Client: My target is a bacterial DUF86 domain-containing protein: MLPEDKDAGFLWDIREASLDIIEFTSGRTFNEFESNKMVRFAVERQILVIGEAAKGISSALKVKTPGIPWGAIIAQRNILAHEYGEILVERVWRVAKDNIPELLKQIEPFIPDMPE

The starting nanobody is: QVQLVESGGGLVQAGGSLRLSCAASGFLFDVWRMEWYRQAPGKEREGVAWIRPSGHGTRYADSVKGRFTISRDNAKNTVYLQMNSLKPEDTAVYYCNVKLVRRRRENRSYWGQGTQVTVSA

A model of the two together, with the target as the first chain:
Amino acid sequence: MLPEDKDAGFLWDIREASLDIIEFTSGRTFNEFESNKMVRFAVERQILVIGEAAKGISSALKVKTPGIPWGAIIAQRNILAHEYGEILVERVWRVAKDNIPELLKQIEPFIPDMPE
Amino acid sequence: QVQLVESGGGLVQAGGSLRLSCAASGFLFDVWRMEWYRQAPGKEREGVAWIRPSGHGTRYADSVKGRFTISRDNAKNTVYLQMNSLKPEDTAVYYCNVKLVRRRRENRSYWGQGTQVTVSA
Repeated sequence: MLPEDKDAGFLWDIREASLDIIEFTSGRTFNEFESNKMVRFAVERQILVIGEAAKGISSALKVKTPGIPWGAIIAQRNILAHEYGEILVERVWRVAKDNIPELLKQIEPFIPDMPE
Repeated sequence: QVQLVESGGGLVQAGGSLRLSCAASGFLFDVWRMEWYRQAPGKEREGVAWIRPSGHGTRYADSVKGRFTISRDNAKNTVYLQMNSLKPEDTAVYYCNVKLVRRRRENRSYWGQGTQVTVSA
């Protein structure tokens, strides 16, 4: 199996986790997000999923997608590994509200249609 | 709550043109594929056109290819259907549709109320 044969699955994983983050933060203010530990943890979990899936994207696809900041996407999860407290909450919120919708738009052209 | 509102339908003579609009709200419009369907009296609803979230990438039913153009304005949360060279067989109620397709989750499909297009001979 060539590395790029798995790209579709990783792209779908990124898409699904991104849509989850958008759903979890939709209609909430930062203060509501900050006060809701379950929502924060759910969003953090999905950021980890995105970063892990991005690591799996083949070199072939990364070369064909120079406009997608794969390195930065992978690095977002490192914040979760090394940051705690109030600084983490604000950074997670900004990733969720600013970066995730843009990521979806960037990867959308490369996601194959779901068979069935 | 997802809402799709079609407009722009009407009565037009064969060979004429109409532009349909669909105003969308209640979901993140920019990340979902949008579709147009139509249903003629006594017939099943059929797909007419669809457009990818970015606006780059379209498909059309064979019966409308070359005559209809789907487009979208993501800043206005609106999808359009430009209908040229209209024929009587294009007479139908036209529906805007979004399918919120998820992996390993229930897919959800939402429809507008429809707008009537009538093409007279």

How does it sit?

Consultant: Numbering runs sequentially along each chain. The nanobody's CDR3 lies against a target helix, where its R102, R103 and R105 form salt bridges among the target's D13, E16 and D20. From CDR1 and CDR2, R33 and R52 pair with target D113, and R52 also with E108. CDR1's L28, V31 and W32 rest on target I22, L104 and L19, respectively. All structures and outcomes here are computed, and only experiments could confirm them.

Client: What does R103E do in the opening round?

Consultant: It is predicted to diminish binding. The binder's arginine lies against target W12 and E16 and pairs with D13. Glutamate yields no reliable pose, plausibly because it brings negative charge to an acidic patch.

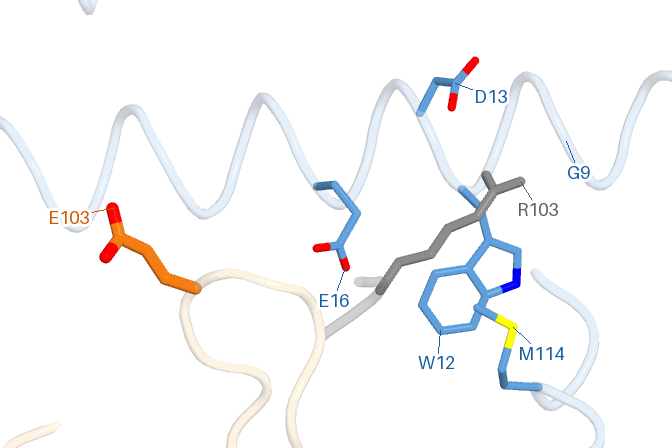
R103E overlaid on the earlier pose, with the old side chain gray, the new one orange, and target residues including W12, D13 and E16 blue. Only one of the repeated predictions is pictured each time, with dashes for its possible hydrogen bonds; only those that persist from model to model count as bonds in the text.

Client: And P53K, in CDR2?

Consultant: It comes out behind the starting design in the prediction. Proline rests against target E108. Lysine might seem a natural partner for that acid, but the binder's placement becomes uncertain.

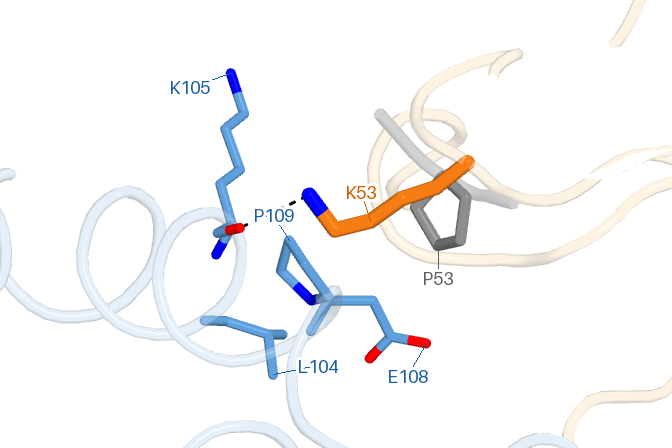
P53K near target L104, K105, E108 and P109.

Client: What about its neighbour, R52Y?

Consultant: Predicted affinity decreases, so the starting design remains the current lead. Besides its salt bridges, R52 hydrogen-bonds to the target backbone at E108 and I111. Neutral tyrosine probably cannot reproduce that network, and no dependable pose emerges.

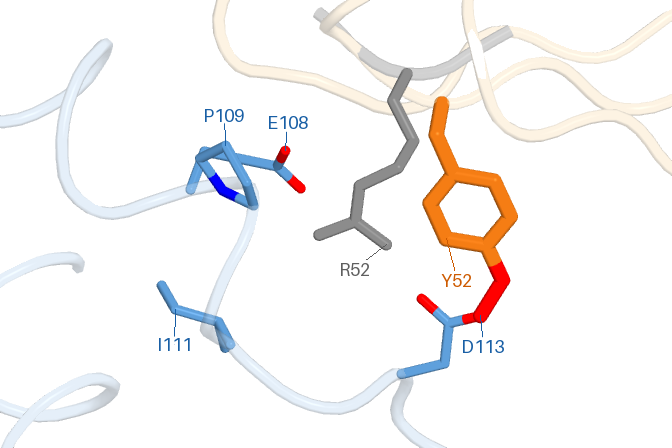
R52Y beside target E108, I111 and D113.

Client: How does V101I fare in CDR3?

Consultant: The modelled interface improves, making this the current lead. Isoleucine keeps valine's backbone hydrogen bond to target R15 and adds contact with target M114. Its extra carbon seems to help it reach that nonpolar side chain.

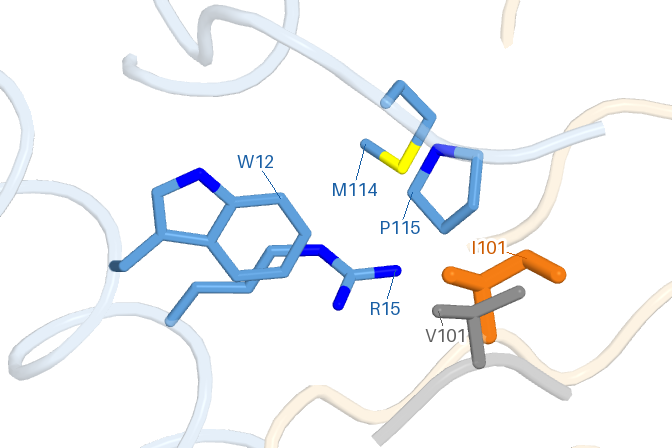
V101I with target W12, R15, M114 and P115.

Client: With I101 in place, what does R104Y do?

Consultant: Predicted affinity decreases sharply. In the current lead, this CDR3 arginine forms a salt bridge with target D13. Tyrosine lacks the charge, which may be why the binder has no clear placement.

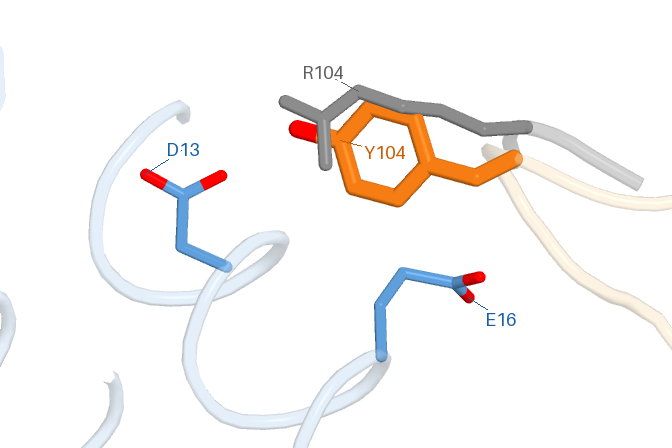
R104Y overlaid on the earlier pose, near target D13 and E16.

Client: And K99M, in the same loop?

Consultant: It comes out far behind in the prediction. The lysine has no persistent target contact, yet methionine leaves the pose unresolved. The contacts don't explain this result.

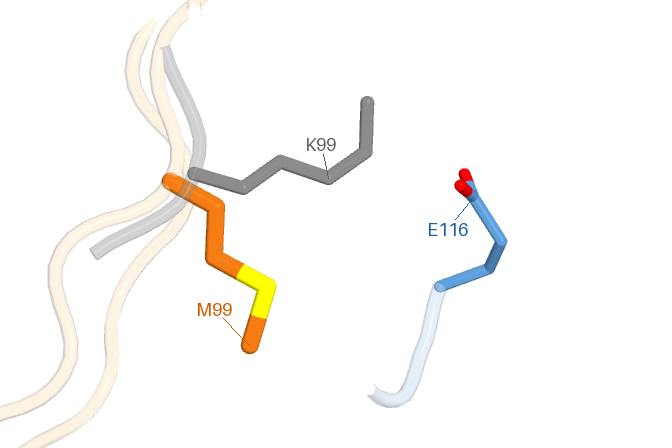
K99M overlaid on the earlier pose, near target E116.

Client: What happens with R102S?

Consultant: The modelled interface deteriorates greatly. This CDR3 arginine lies across target E16 and L19, hydrogen-bonds to E16's backbone, and pairs with E16, D20 and E23. Serine is short and neutral, presumably unable to span those acids, and gives no trustworthy pose.

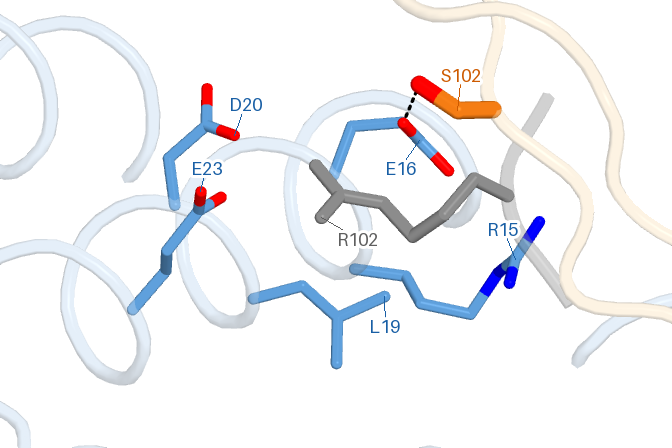
R102S with target E16, L19, D20 and E23.

Client: How about R52K and R105Y together?

Consultant: The pair is predicted to diminish binding substantially. In the current lead, R52 pairs with target E108, and R105 with target D20 and E23. Lysine retains a charge while tyrosine removes one, but the pose is uncertain and neither substitution can be blamed alone.

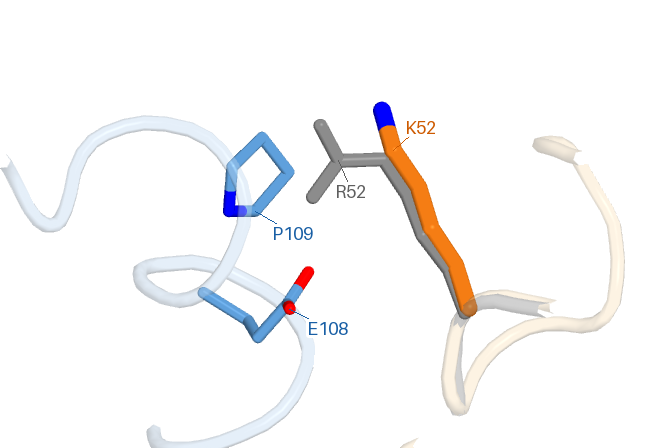
R52K overlaid on the earlier pose, beside target E108 and P109.

Client: What does R104F give?

Consultant: A large decrease in predicted affinity. Like tyrosine, phenylalanine cannot form the salt bridge to target D13, and placement is again unreliable. Both results suggest that charge suits this position better than an aromatic ring.

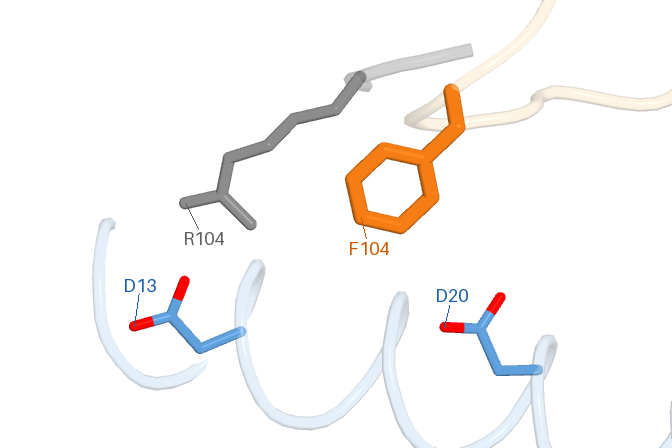
R104F overlaid on the earlier pose, near target D13 and D20.

Client: And L28N, in CDR1?

Consultant: Predicted affinity is essentially unchanged, and the current lead keeps leucine. Leucine sits against target I22, whereas polar asparagine only grazes it. That hydrophobic contact apparently contributes little.

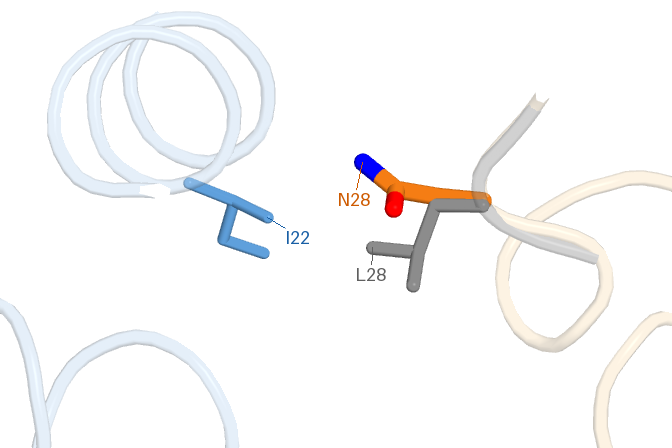
L28N beside target I22, with the old binder overlaid on the new pose.

Client: What about combining R52F and P53R?

Consultant: That round comes out far behind in the prediction. Both original residues engage target E108, arginine through charge and proline through close contact. The variant has no convincing pose, so shifting the arginine one position along does not appear to compensate, though the individual effects can't be separated.

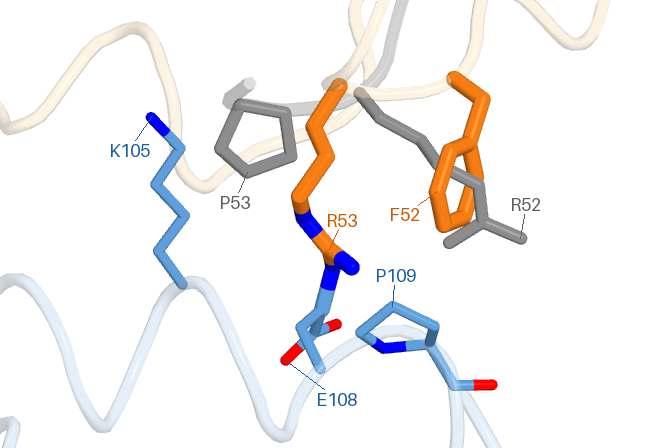
R52F and P53R with target K105, E108 and P109.

Client: How does N107V do?

Consultant: The modelled interface deteriorates markedly. This CDR3 asparagine makes no lasting contact with the target, and valine leaves the binder's position in doubt. An effect on loop shape is possible, but the contacts offer no explanation.

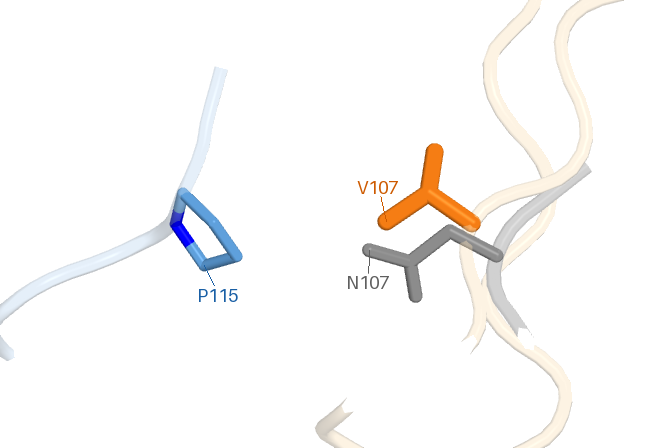
N107V overlaid on the earlier pose, near target P115.

Client: And R102Y?

Consultant: It is predicted to diminish binding severely. Tyrosine offers bulk that serine lacks, yet it too gives no reliable pose. Size alone seems unable to replace arginine's salt bridges to target E16, D20 and E23.

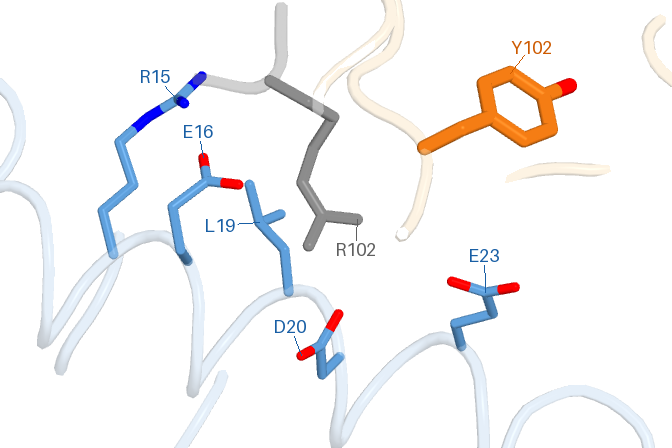
R102Y overlaid on the earlier pose, with target E16, L19, D20 and E23.

Client: What does S54Y do in CDR2?

Consultant: It is predicted to boost binding strongly, and joins V101I in the current lead. Serine has no stable target contact, while tyrosine lies against target L104, K105 and E108, probably covering their nonpolar portions with its ring. The binder's H56 also gains contact with target K105 and P109 and a hydrogen bond to E108. These gains apparently outweigh the lost contacts of binder W32 with target L19 and binder I101 with target M114.

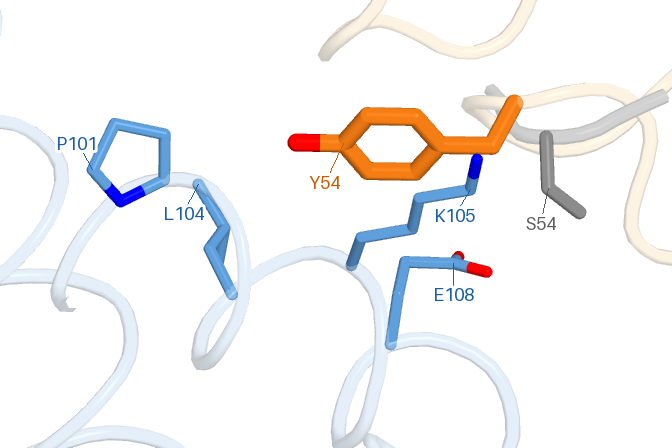
S54Y with target P101, L104, K105 and E108, the old binder overlaid on the new pose.

Client: On that design, what about R102K?

Consultant: Predicted affinity decreases steeply. Lysine still touches target E16 and pairs with D20, but loses the E16 and E23 salt bridges, the backbone hydrogen bond and the L19 contact. Nearby, binder R103 loses its packing against target E16, and R105 its bridge to E23, although binder W32 and R52 regain target L19 and D113, respectively. Charge alone seems insufficient: arginine's broad guanidinium group can engage several partners at once.

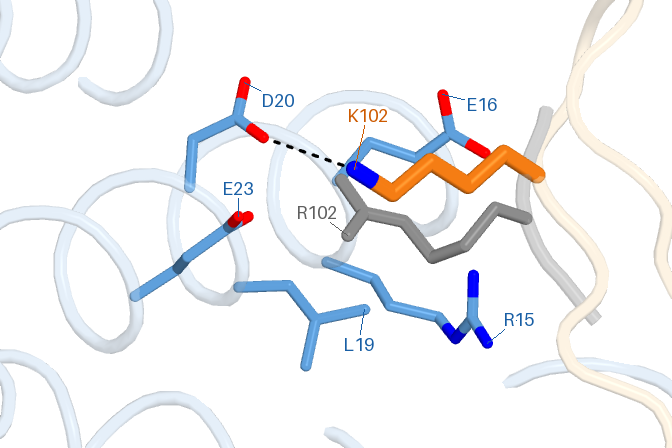
R102K with target E16, L19, D20 and E23.

Client: And P53S?

Consultant: It comes out far behind the current lead in the prediction. Serine touches target E108 just as proline does, so the contacts don't account for the drop. Proline's rigid ring may hold CDR2 in shape, which would also fit the lysine and arginine variants here.

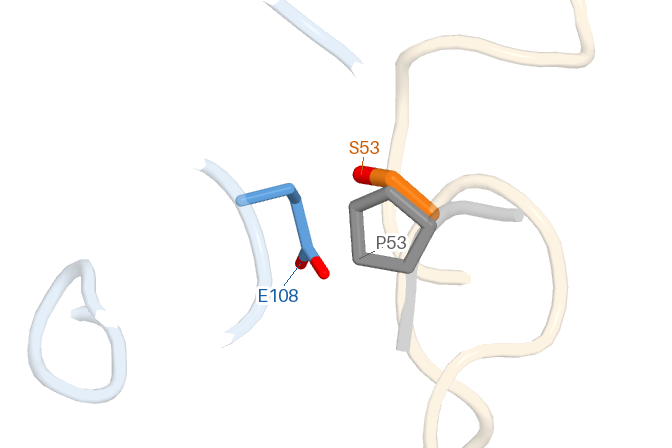
P53S beside target E108.

Client: What happens with W50R plus E106P?

Consultant: Predicted affinity increases, and both enter the current lead. In CDR2, tryptophan has no sustained target contact, whereas arginine forms salt bridges with target D113 and E116. Binder R33 gains a hydrogen bond to the target's M114 backbone, and R52 pairs with D113 again. Position 106 in CDR3 has no regular target partner before or after. Better charge matching is a plausible reason, but neither substitution is isolated, so the credit belongs to the pair.

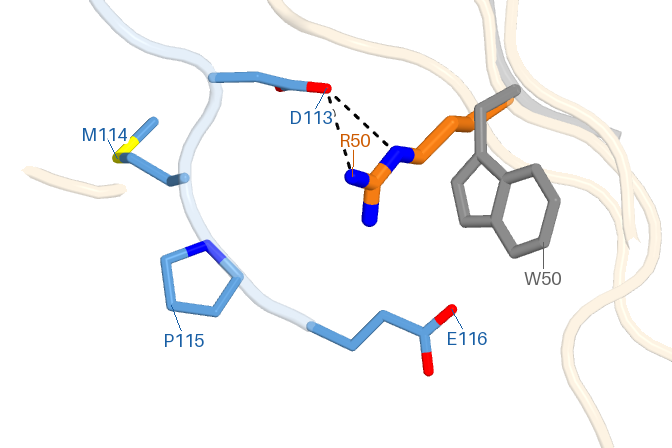
W50R with target D113, M114, P115 and E116.

Client: And R52D?

Consultant: The modelled interface deteriorates sharply, so arginine stays. It bonds to the target backbone at E108 and I111 and pairs with E108 and D113. Aspartate is shorter and likely repelled by those acids, and no credible pose results.

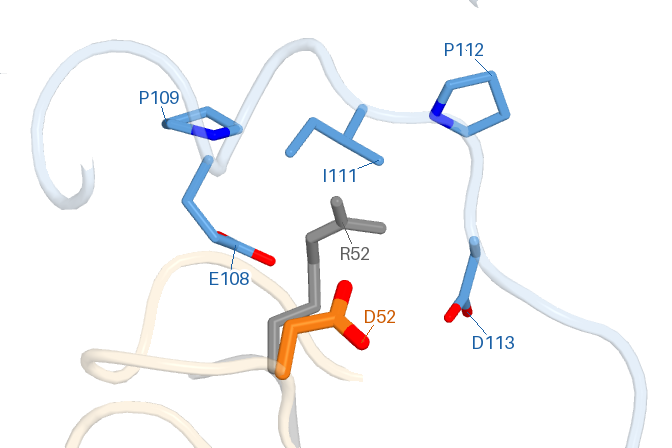
R52D overlaid on the earlier pose, near target E108, I111 and D113.

Client: Which design is best overall?

Consultant: The one carrying W50R, S54Y, V101I and E106P, which comes out far ahead of the start in the prediction and has a confidently modelled interface: QVQLVESGGGLVQAGGSLRLSCAASGFLFDVWRMEWYRQAPGKEREGVARIRPYGHGTRYADSVKGRFTISRDNAKNTVYLQMNSLKPEDTAVYYCNVKLIRRRRPNRSYWGQGTQVTVSA

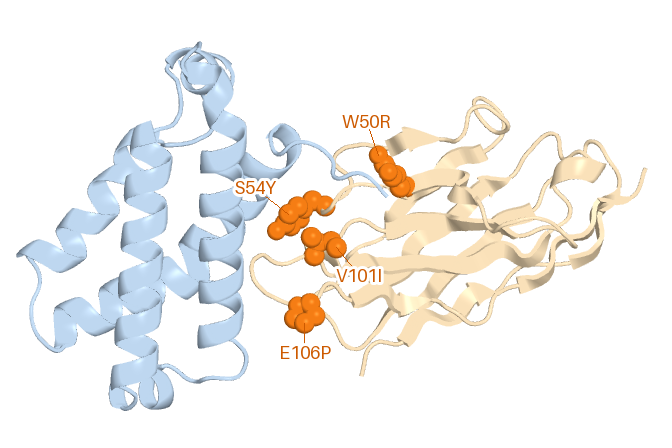
The whole final complex, with the target pale blue, the binder pale orange, and side chains that differ from the start as orange spheres.

Client: So what does this target want from a binder?

Consultant: The predictions favor arginines facing two acidic patches. CDR3's R102, R103, R104 and R105 suit the target helix bearing D13, E16, D20 and E23, while the binder's R33, R50 and R52 suit target E108, D113 and E116. Single substitutions support arginine at 52, 102, 103 and 104, and at 102 even lysine falls short.

Around those charges, the predictions favor tyrosine at binder position 54 against target L104 and K105, isoleucine at 101 beside target M114, and proline at 53. Binder position 28 tolerates asparagine. They disfavor acidic, aromatic or small replacements for the interface arginines, and they suggest caution with the binder's K99 and N107, which appear to matter even without a steady hold on the target.